Designing a minibinder for phosphotransferase system component IIA

The target is phosphotransferase system component IIA from Halobacteria, or possibly one domain of it: MQTESLELTGETDEAVLTELGAYAYDQGWADKSYADALLAREADYPTGLDIPTMGFGIAIPHADPDHVTEQAVLLGLPPAGESIAFRSMDNPDERVDAEVVVLLLVTDTDGYSSFLSNLAKLFQAEEFAELTKRRDADGLLDLVVERCVDFDG

The starting design is a 94-residue minibinder: NKKFEKYKKAIEELRKMLKEALKMKDKDEPEKAFRKLFKLFREFFREFQEEMKRNDDKDDEDEKEIKEIFQEFMTLMLEINLKINDFIYKIKKQ

Folding the sequences together gives this model.
């Protein structure tokens, strides 16, 4: 599984999804239509999520695995002190200020229960919130690898 | 301790609904089933979060159980989101 971060320049959820999808294509992780698939998927089922125990929001965009060639987690980071408004997963008429956008590139949705469980734990960890607020890209990538990719149990 | 049993049962029911929706064929209107699943998930998750904010008498065991239930809700949310894309796309392709 690939793990990378990207400094976001877009200021809206649509601009960010286009930016992240284009990066995934340039890396050879996804096909040319992946950015459009991300936009369509987010419009139908938004992925903004508040983490009330940590006091920050995230977004977890993803699209149809048929567009994906390489499994990856791509962390989109807006500048420190900024956030990207995504529509809320649990209340789509409201918005969540995402301080990190976690793009999930998956080739198969079966057999990822352990990864998803570890990712859910990570989103609640104080270290994750602290590193996100500092925009510490290298620290975030190390944490994702340690807790979600190379996790020994 | 029964104060959180409601949410554990809700998560189990939501997982059952997900399994049933994933077995549907296009004629069974699986998109409608997934919208219902998301609606119920959102209602239980919001209720859980609101109840946890109002509870002043939480002890250490309560806090551990709350964190575990929140993790289960988030894990389920990720599974639902991930599996909807794959499932709907495959049905429409066939």
């Amino acid at each position: 599984m690939q793990t990378e971060s990207l400094e976001l320049t877009g200021e809206t959820d649509e601009a960010v999804l286009t930016e992240l999808g284009a990066y995934a294509y340039d890396q050879g992780w996804a096909d040319k239509s992946y950015a459009d698939a991300l936009l369509a998927r987010e419009a139908d089922y938004p992925t903004g999520l508040d983490i009330p125990t940590m006091g920050f929001g995230i977004a977890i965009p993803h699209a149809d695995p048929d567009h994906v060639t390489e499994q990856a987690v791509l962390l989109g980071l807006p500048p420190a002190g900024e956030s990207i408004a995504f529509r809320s997963m649990d209340n789509p008429d409201e918005r969540v200020d995402a301080e990190v956008v976690v793009l999930l590139l998956v080739t198969d949705t079966d057999g990822y229960s352990s990864f998803l469980s570890n990712l859910a734990k990570l989103f609640q960890a104080e270290e994750f919130a602290e590193l996100t607020k500092r925009r510490d890209a290298d620290g975030l990538l190390d944490l994702v690898v340690e807790r979600c990719v190379d996790f020994d149990g | 301790n029964k104060k959180f049993e409601k949410y554990k049962k809700a998560i189990e029911e939501l997982r059952k609904m997900l399994k049933e929706a994933l077995k549907m064929k296009d004629k069974d209107e699986p998109e409608k089933a997934f919208r219902k699943l998301f609606k119920l998930f959102r209602e239980f998750f919001r209720e859980f979060q609101e109840e946890m904010k109002r509870n002043d008498d939480k002890d250490d065991e309560d806090e551990k159980e709350i964190k575990e239930i929140f993790q289960e809700f988030m894990t389920l949310m990720l599974e639902i989101n991930l599996k909807i894309n794959d499932f709907i796309y495959k049905i429409k392709k066939q």

The binder meets the target with its second and third helices. Helix 3 lays nonpolar side chains across target Leu49, Ile51, Ile60, Leu116 and Phe123, then reaches a polar area around target Arg41, His62 and Asp64. Helix 2 covers the target loop bearing Met89 and Asp90. All structures and binding effects described here are computed, not measured. Substitutions are always in the binder, and each variant builds on the best design so far.

1. What do Glu79Lys and Lys83Ala do? Both lie in helix 3, where Glu79 rests against target Leu116 and Lys83 grazes target Thr109. Prediction: The variant scores below the starting design and is dropped. It has no reliable modelled placement on the target, so contacts cannot show which change in charge matters.

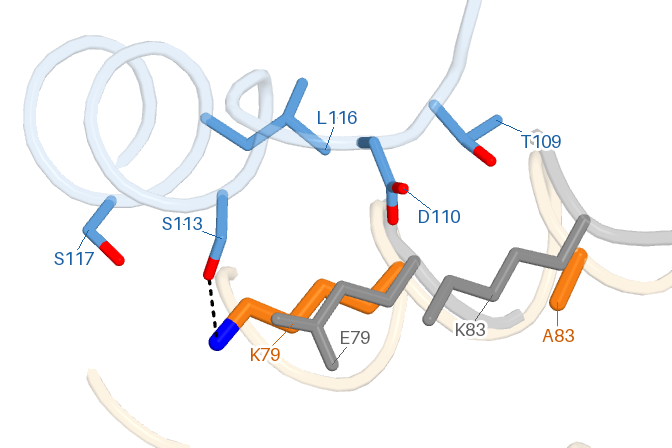
Glu79Lys and Lys83Ala near target Thr109, Asp110 and Leu116, with old side chains gray, new ones orange and target residues blue. Throughout, dashed lines are the polar contacts of just the one model drawn; the description keeps to bonds found in a majority of the models.

2. How does the design respond to Glu31Ala and Thr75His? Glu31 in helix 2 has no lasting target contact, while Thr75 in helix 3 touches target Ser117. Prediction: It ranks about level with the start, which stays. His75 hydrogen-bonds to target Ser113 and meets Leu116 and Ser117, but binder Leu82 leaves target Thr109, perhaps offsetting the gain.

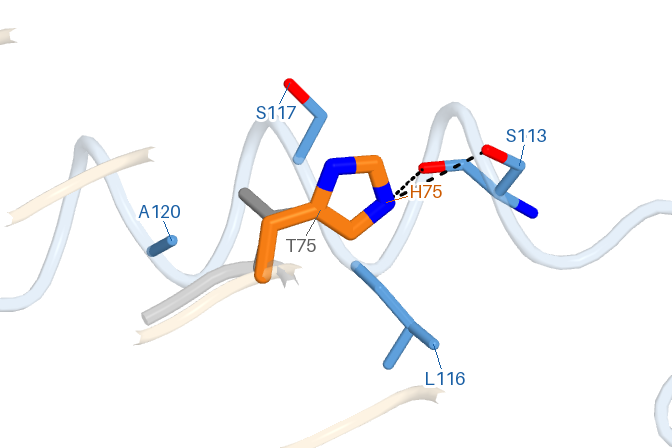
Thr75His beside target Ser113, Leu116 and Ser117.

3. What if helix 3 takes Asn81Phe and Asn85Trp? Both asparagines hydrogen-bond to target Arg41, with Asn81 also touching target His62, and Asn85 target Ala63 and Asp64. Prediction: The ranking is essentially unchanged, and neither is kept. Both rings reach target Tyr45, so aromatic packing may compensate for the lost hydrogen bonds.

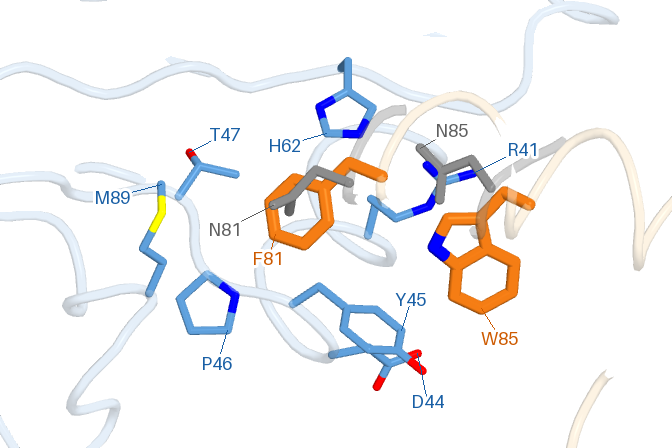
Asn81Phe and Asn85Trp with target Arg41, Tyr45 and His62.

4. What comes of Arg42Thr, Phe70His, Glu79Met and Ile84Phe? Arg42 lies along target Met89, Asp90 and Pro92, and Phe70 against target Ile51, Pro52 and Gln124. Glu79 touches target Leu116, and Ile84 has no regular partner. Prediction: This variant ranks far lower and is discarded. No dependable complex emerges. Shortening Arg42 or making position 70 more polar could remove useful packing, but that is conjecture.

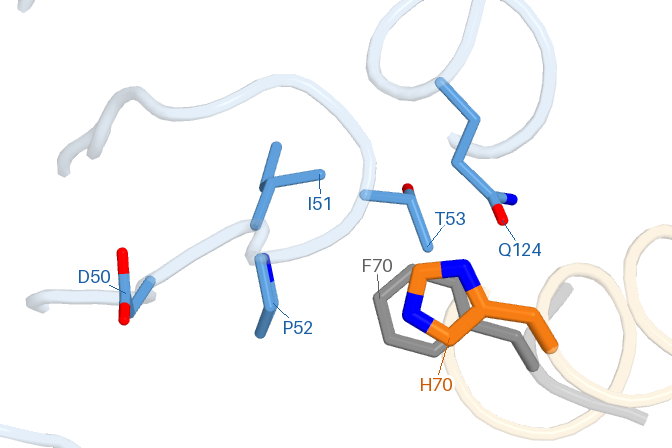
Phe70His near target Ile51, Pro52 and Gln124.

5. How do Phe38Met, Phe45Tyr, Glu79Phe and Ile84Arg fare? In helix 2, Phe38 touches target Tyr45, and Phe45 meets target Leu49 and Asp90. Glu79 sits by target Leu116, while Ile84 lacks a stable contact. Prediction: They score on a par with the start and are not retained. Positions 38 and 45 lose their packing, while Phe79 covers target Ser113 and Leu116 and Arg84 reaches target Tyr45. Gains on helix 3 may balance losses on helix 2.

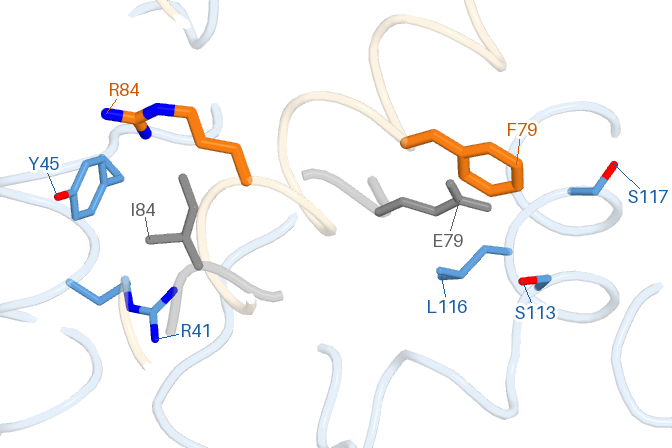
Glu79Phe and Ile84Arg with target Tyr45, Ser113 and Leu116.

6. What about Asn81Leu with Asn85Trp? These replace the helix 3 amides that hydrogen-bond to target Arg41. Prediction: The result is roughly a tie, so the start remains. Leu81 hydrogen-bonds through its backbone to target Arg41 and His62, and Trp85 leans on that arginine. Backbone bonds need no polar side chain, which may help explain the tolerance.

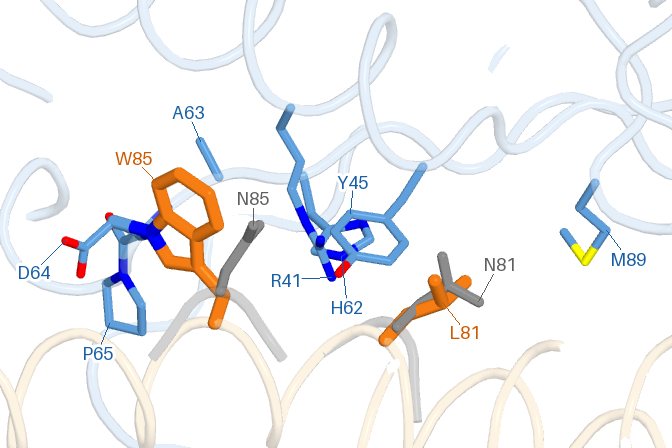
Asn81Leu and Asn85Trp beside target Arg41 and His62.

7. Where do Met74Gln and Lys93Leu leave the design? Met74, in helix 3, nestles among target Leu49, Ala120 and Phe123. Lys93, in the binder's tail, forms a salt bridge with target Asp66. Prediction: It ranks about where it did, and the pair is set aside. The salt bridge goes, but Gln74 still touches target Leu49 and adds a hydrogen bond to target Gln124, possibly making up for lost packing.

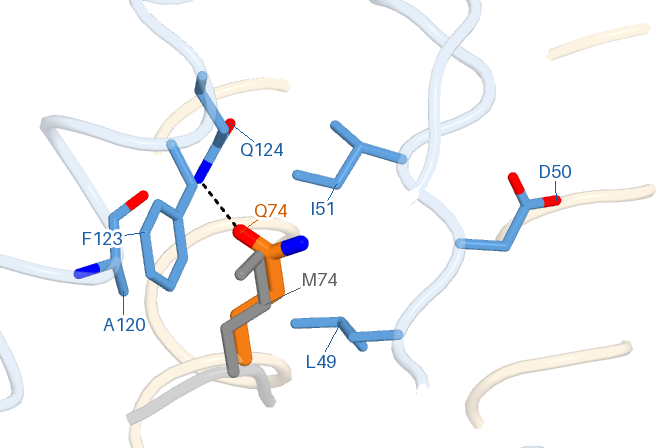
Met74Gln among target Leu49, Phe123 and Gln124.

8. What follows from Arg46Gln, Gln71Trp, Leu82Tyr and Asn85Gln? Arg46, Gln71 and Asn85 hydrogen-bond to target Asp90, Ser117 and Arg41, respectively. Leu82 sits among target His62, Val106, Thr109 and Leu116. Prediction: The variant scores much like the start and is not adopted. Trp71 and Tyr82 keep their predecessors' partners, suggesting room for larger side chains. Gln85 touches target Arg41 and Tyr45, while Gln46 disengages.

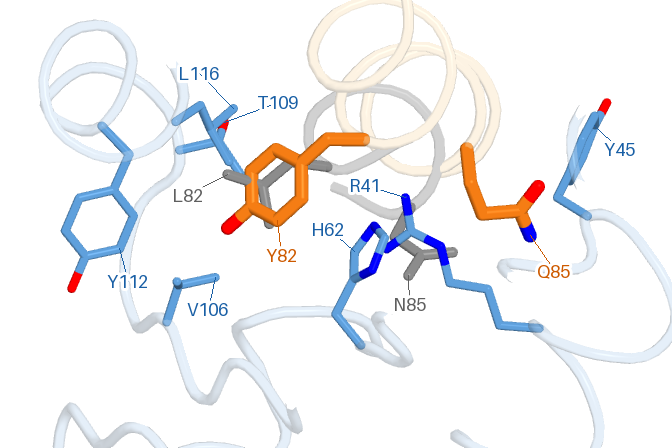
Leu82Tyr and Asn85Gln with target Arg41, His62, Val106 and Leu116.

9. What is the effect of Phe38Ile and Met52Ile in helix 2? Phe38 rests on target Tyr45, and Met52 has no consistent contact. Prediction: The pair scores above the start and becomes the best design so far. Ile38 still meets target Tyr45, and Ile52 brushes target Pro52. Binder Gln49 gains a hydrogen bond to target Asp90 and binder Lys67 reaches target Gln124, so the benefit may come from how the helices settle.

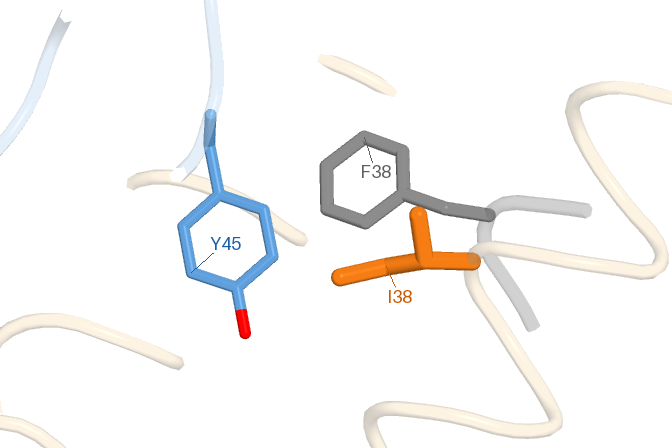
Phe38Ile next to target Tyr45.

10. What happens with Phe45Trp and Gln49Lys? A turn apart on helix 2, Phe45 contacts target Leu49 and Asp90, and Gln49 hydrogen-bonds to that aspartate. Prediction: The variant ranks higher, and both carry forward. Trp45 preserves the packing and hydrogen-bonds to target Asp90. Lys49 forms a salt bridge with the same residue and touches target Pro52. Pairing the negative charge plausibly helps, though neither substitution is tested alone.

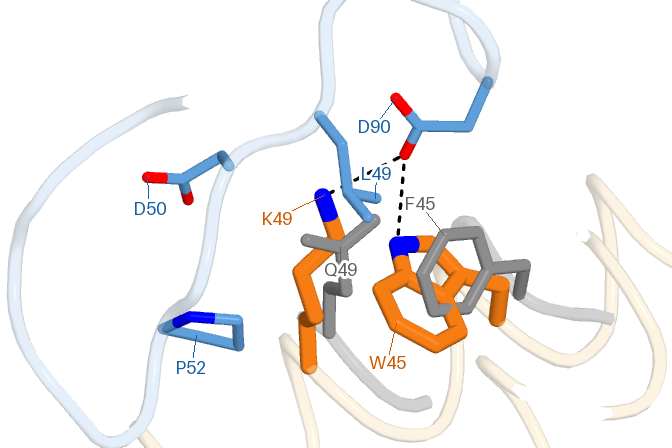
Phe45Trp and Gln49Lys with target Leu49, Pro52 and Asp90.

11. How do Trp45Ala and Gln71Glu compare? Trp45 engages target Leu49 and Asp90. Gln71 hydrogen-bonds to the backbone of target Ser117 and touches Ala120 and Lys121. Prediction: They score above the best design so far and are kept. Ala45 still touches target Asp90, and Glu71 stays by target Ala120 and Lys121, but both positions lose their hydrogen bonds. An acid may suit the nearby lysine, and binder Phe70's return to target Ile51 and Gln124 may also help.

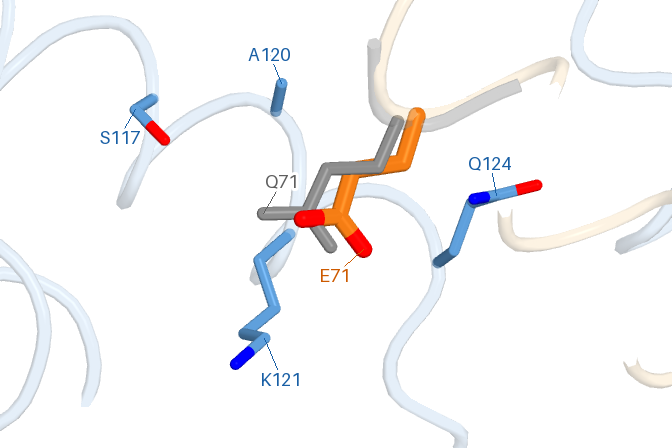
Gln71Glu near target Ser117, Ala120 and Lys121.

12. What do Glu71Arg, Met77Glu, Ile84Asn and Lys90Gln bring? Glu71 adjoins target Ala120 and Lys121, Met77 touches target Met89, and Ile84 now meets target Tyr45. In the tail, Lys90 pairs with target Asp64. Prediction: The variant scores far below the best design so far and is dropped. Despite new hydrogen bonds, Arg71 lies near positive target Lys121 and Glu77 near negative target Asp90, while Gln90 loses the salt bridge. Charge repulsion is a likely contributor.

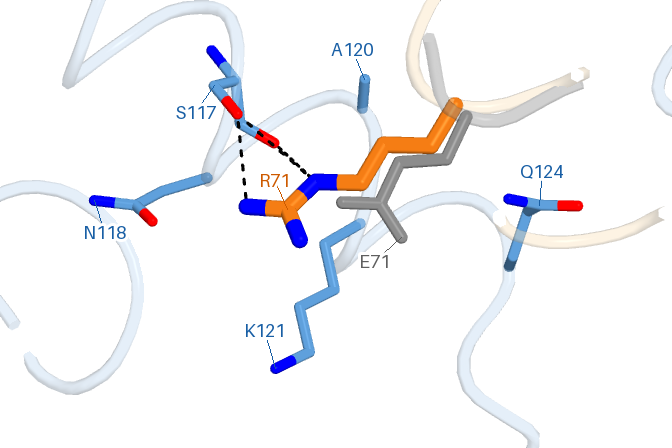
Glu71Arg beside target Ser117, Ala120 and Lys121.

13. What results from Phe41Leu, Glu63Leu, Glu79His and Asn81Asp? Phe41 and Glu63 have no persistent target contacts, and Glu79 skims target Ser113 and Leu116. Asn81 hydrogen-bonds to target Arg41 and His62. Prediction: This combination ranks higher, and all four are kept. Asp81 forms a salt bridge with target Arg41, hydrogen-bonds to His62 and touches Met89, while the other three positions gain no contacts. The charge pair is a plausible cause, though it is not isolated.

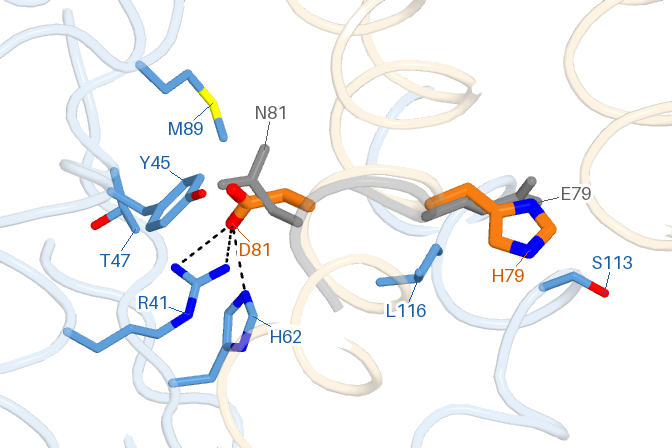
Asn81Asp and Glu79His with target Arg41, His62, Ser113 and Leu116.

14. How does the binder take Lys67Leu, Ile88Glu, Tyr89Trp and Ile91Ser? Lys67 touches target Thr53 and Gln124 and pairs with Glu126. Near the binder's end, Ile88 meets target Tyr45, Tyr89 target Ala63 and Asp64, and Ile91 target Pro65. Prediction: It ranks far lower, and the set is discarded. Trp89 hydrogen-bonds to target Asp66, but Leu67 loses the salt bridge, Ser91 loses contact and Glu88 approaches negative target Asp44. Lost packing and poorer charge matching probably add up.

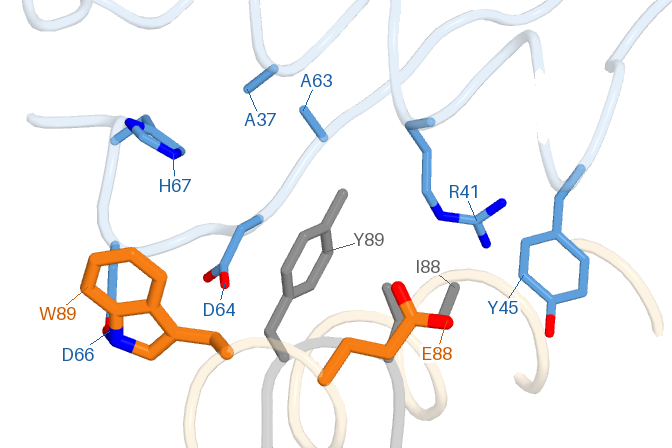
Tyr89Trp and Ile88Glu near target Tyr45, Asp64 and Asp66.

15. What if Leu82Asp and Lys83Ser enter helix 3? Leu82 lies against target Thr109, Tyr112 and Leu116. Lys83 touches target Thr109 and forms a salt bridge with Asp110. Prediction: Scoring far below the best design so far, the pair is rejected. Asp82 puts a charge against target Tyr112 and Leu116, where shedding water is probably costly. Ser83 makes no lasting contact and binder Asp86 lets go of target Thr109, either of which may also matter.

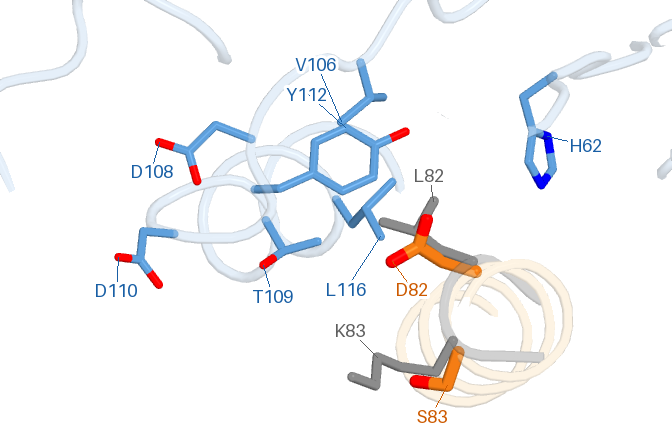
Leu82Asp and Lys83Ser with target Thr109, Asp110, Tyr112 and Leu116.

16. Where do Glu71Tyr and Phe73Asn land? In helix 3, Glu71 touches target Lys121 and Phe73 touches target Asp90. Prediction: The variant ranks lower and is not kept. Tyr71 hydrogen-bonds to target Ser117 and meets Ala120 and Lys121, but Asn73 disengages, and binder Ile52 parts from target Pro52. The phenylalanine may help support the surrounding interface.

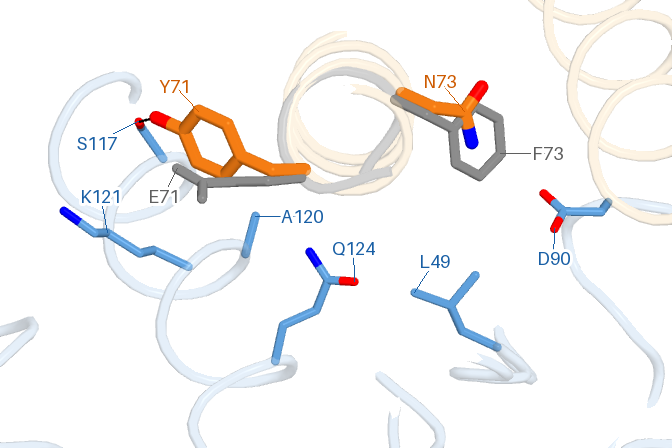
Glu71Tyr and Phe73Asn near target Asp90, Ser117 and Lys121.

17. What do Arg42Met and Ala45Asn change on helix 2? Arg42 hydrogen-bonds to the backbone of target Met89 and lies along Asp90 and Pro92. Ala45 also touches target Asp90. Prediction: The pair scores far below the best design so far and is dropped. Asn45 gains a hydrogen bond to target Asp90, but Met42 retains only its contact with that aspartate, and binder Lys49, Phe73 and Asp81 each lose some packing. The arginine may anchor this target loop.

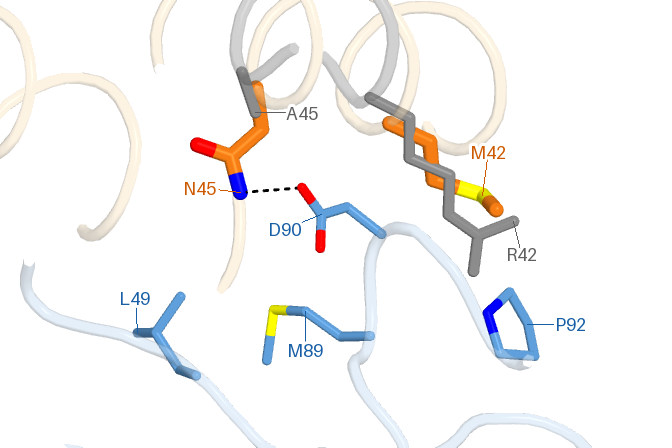
Arg42Met and Ala45Asn beside target Met89, Asp90 and Pro92.

The best design overall is variant 13, which ranks far higher than the start and has a confidently predicted interface. It carries Phe38Ile, Phe41Leu, Phe45Ala, Gln49Lys, Met52Ile, Glu63Leu, Gln71Glu, Glu79His and Asn81Asp.

Its sequence is: NKKFEKYKKAIEELRKMLKEALKMKDKDEPEKAFRKLIKLLREFAREFKEEIKRNDDKDDEDLKEIKEIFEEFMTLMLHIDLKINDFIYKIKKQ

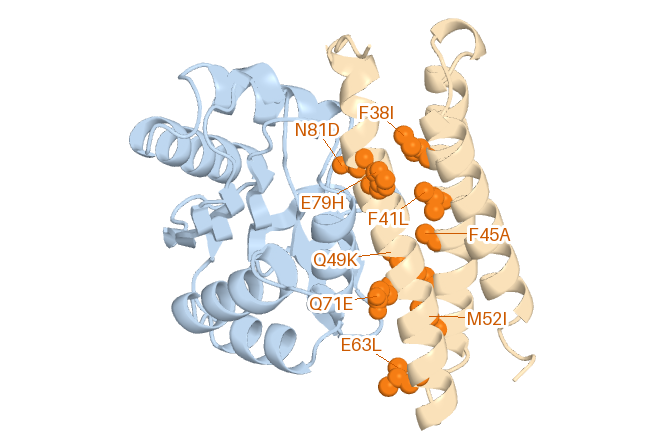
The final complex, with the target pale blue, the binder pale orange and side chains that differ from the start as orange spheres.

For this target, the predictions favor a nonpolar stripe along helix 3. Binder Phe70, Met74, Met77, Leu78 and Leu82 cover the center of the site, while Ile84 and Ile88 meet target Tyr45. There is some latitude, since variants with glutamine at 74 or tyrosine at 82 hold their rank.

Around that stripe, they favor complementary charges: binder Lys49 with target Asp90, Lys67 with target Glu126, Asp81 with target Arg41, and Lys83 with target Asp110. Arginine appears to suit binder position 42, as both variants that replace it rank far lower, while alanine suffices at 45.

The predictions argue against acids at binder positions 77, 82 and 88, a positive charge at 71 beside target Lys121, and polar replacements for binder Phe70 or Phe73. These are inferences from substitutions made in groups. Across them, an added hydrogen bond is no guarantee of a higher rank, especially when packing or charge matching is lost along the way.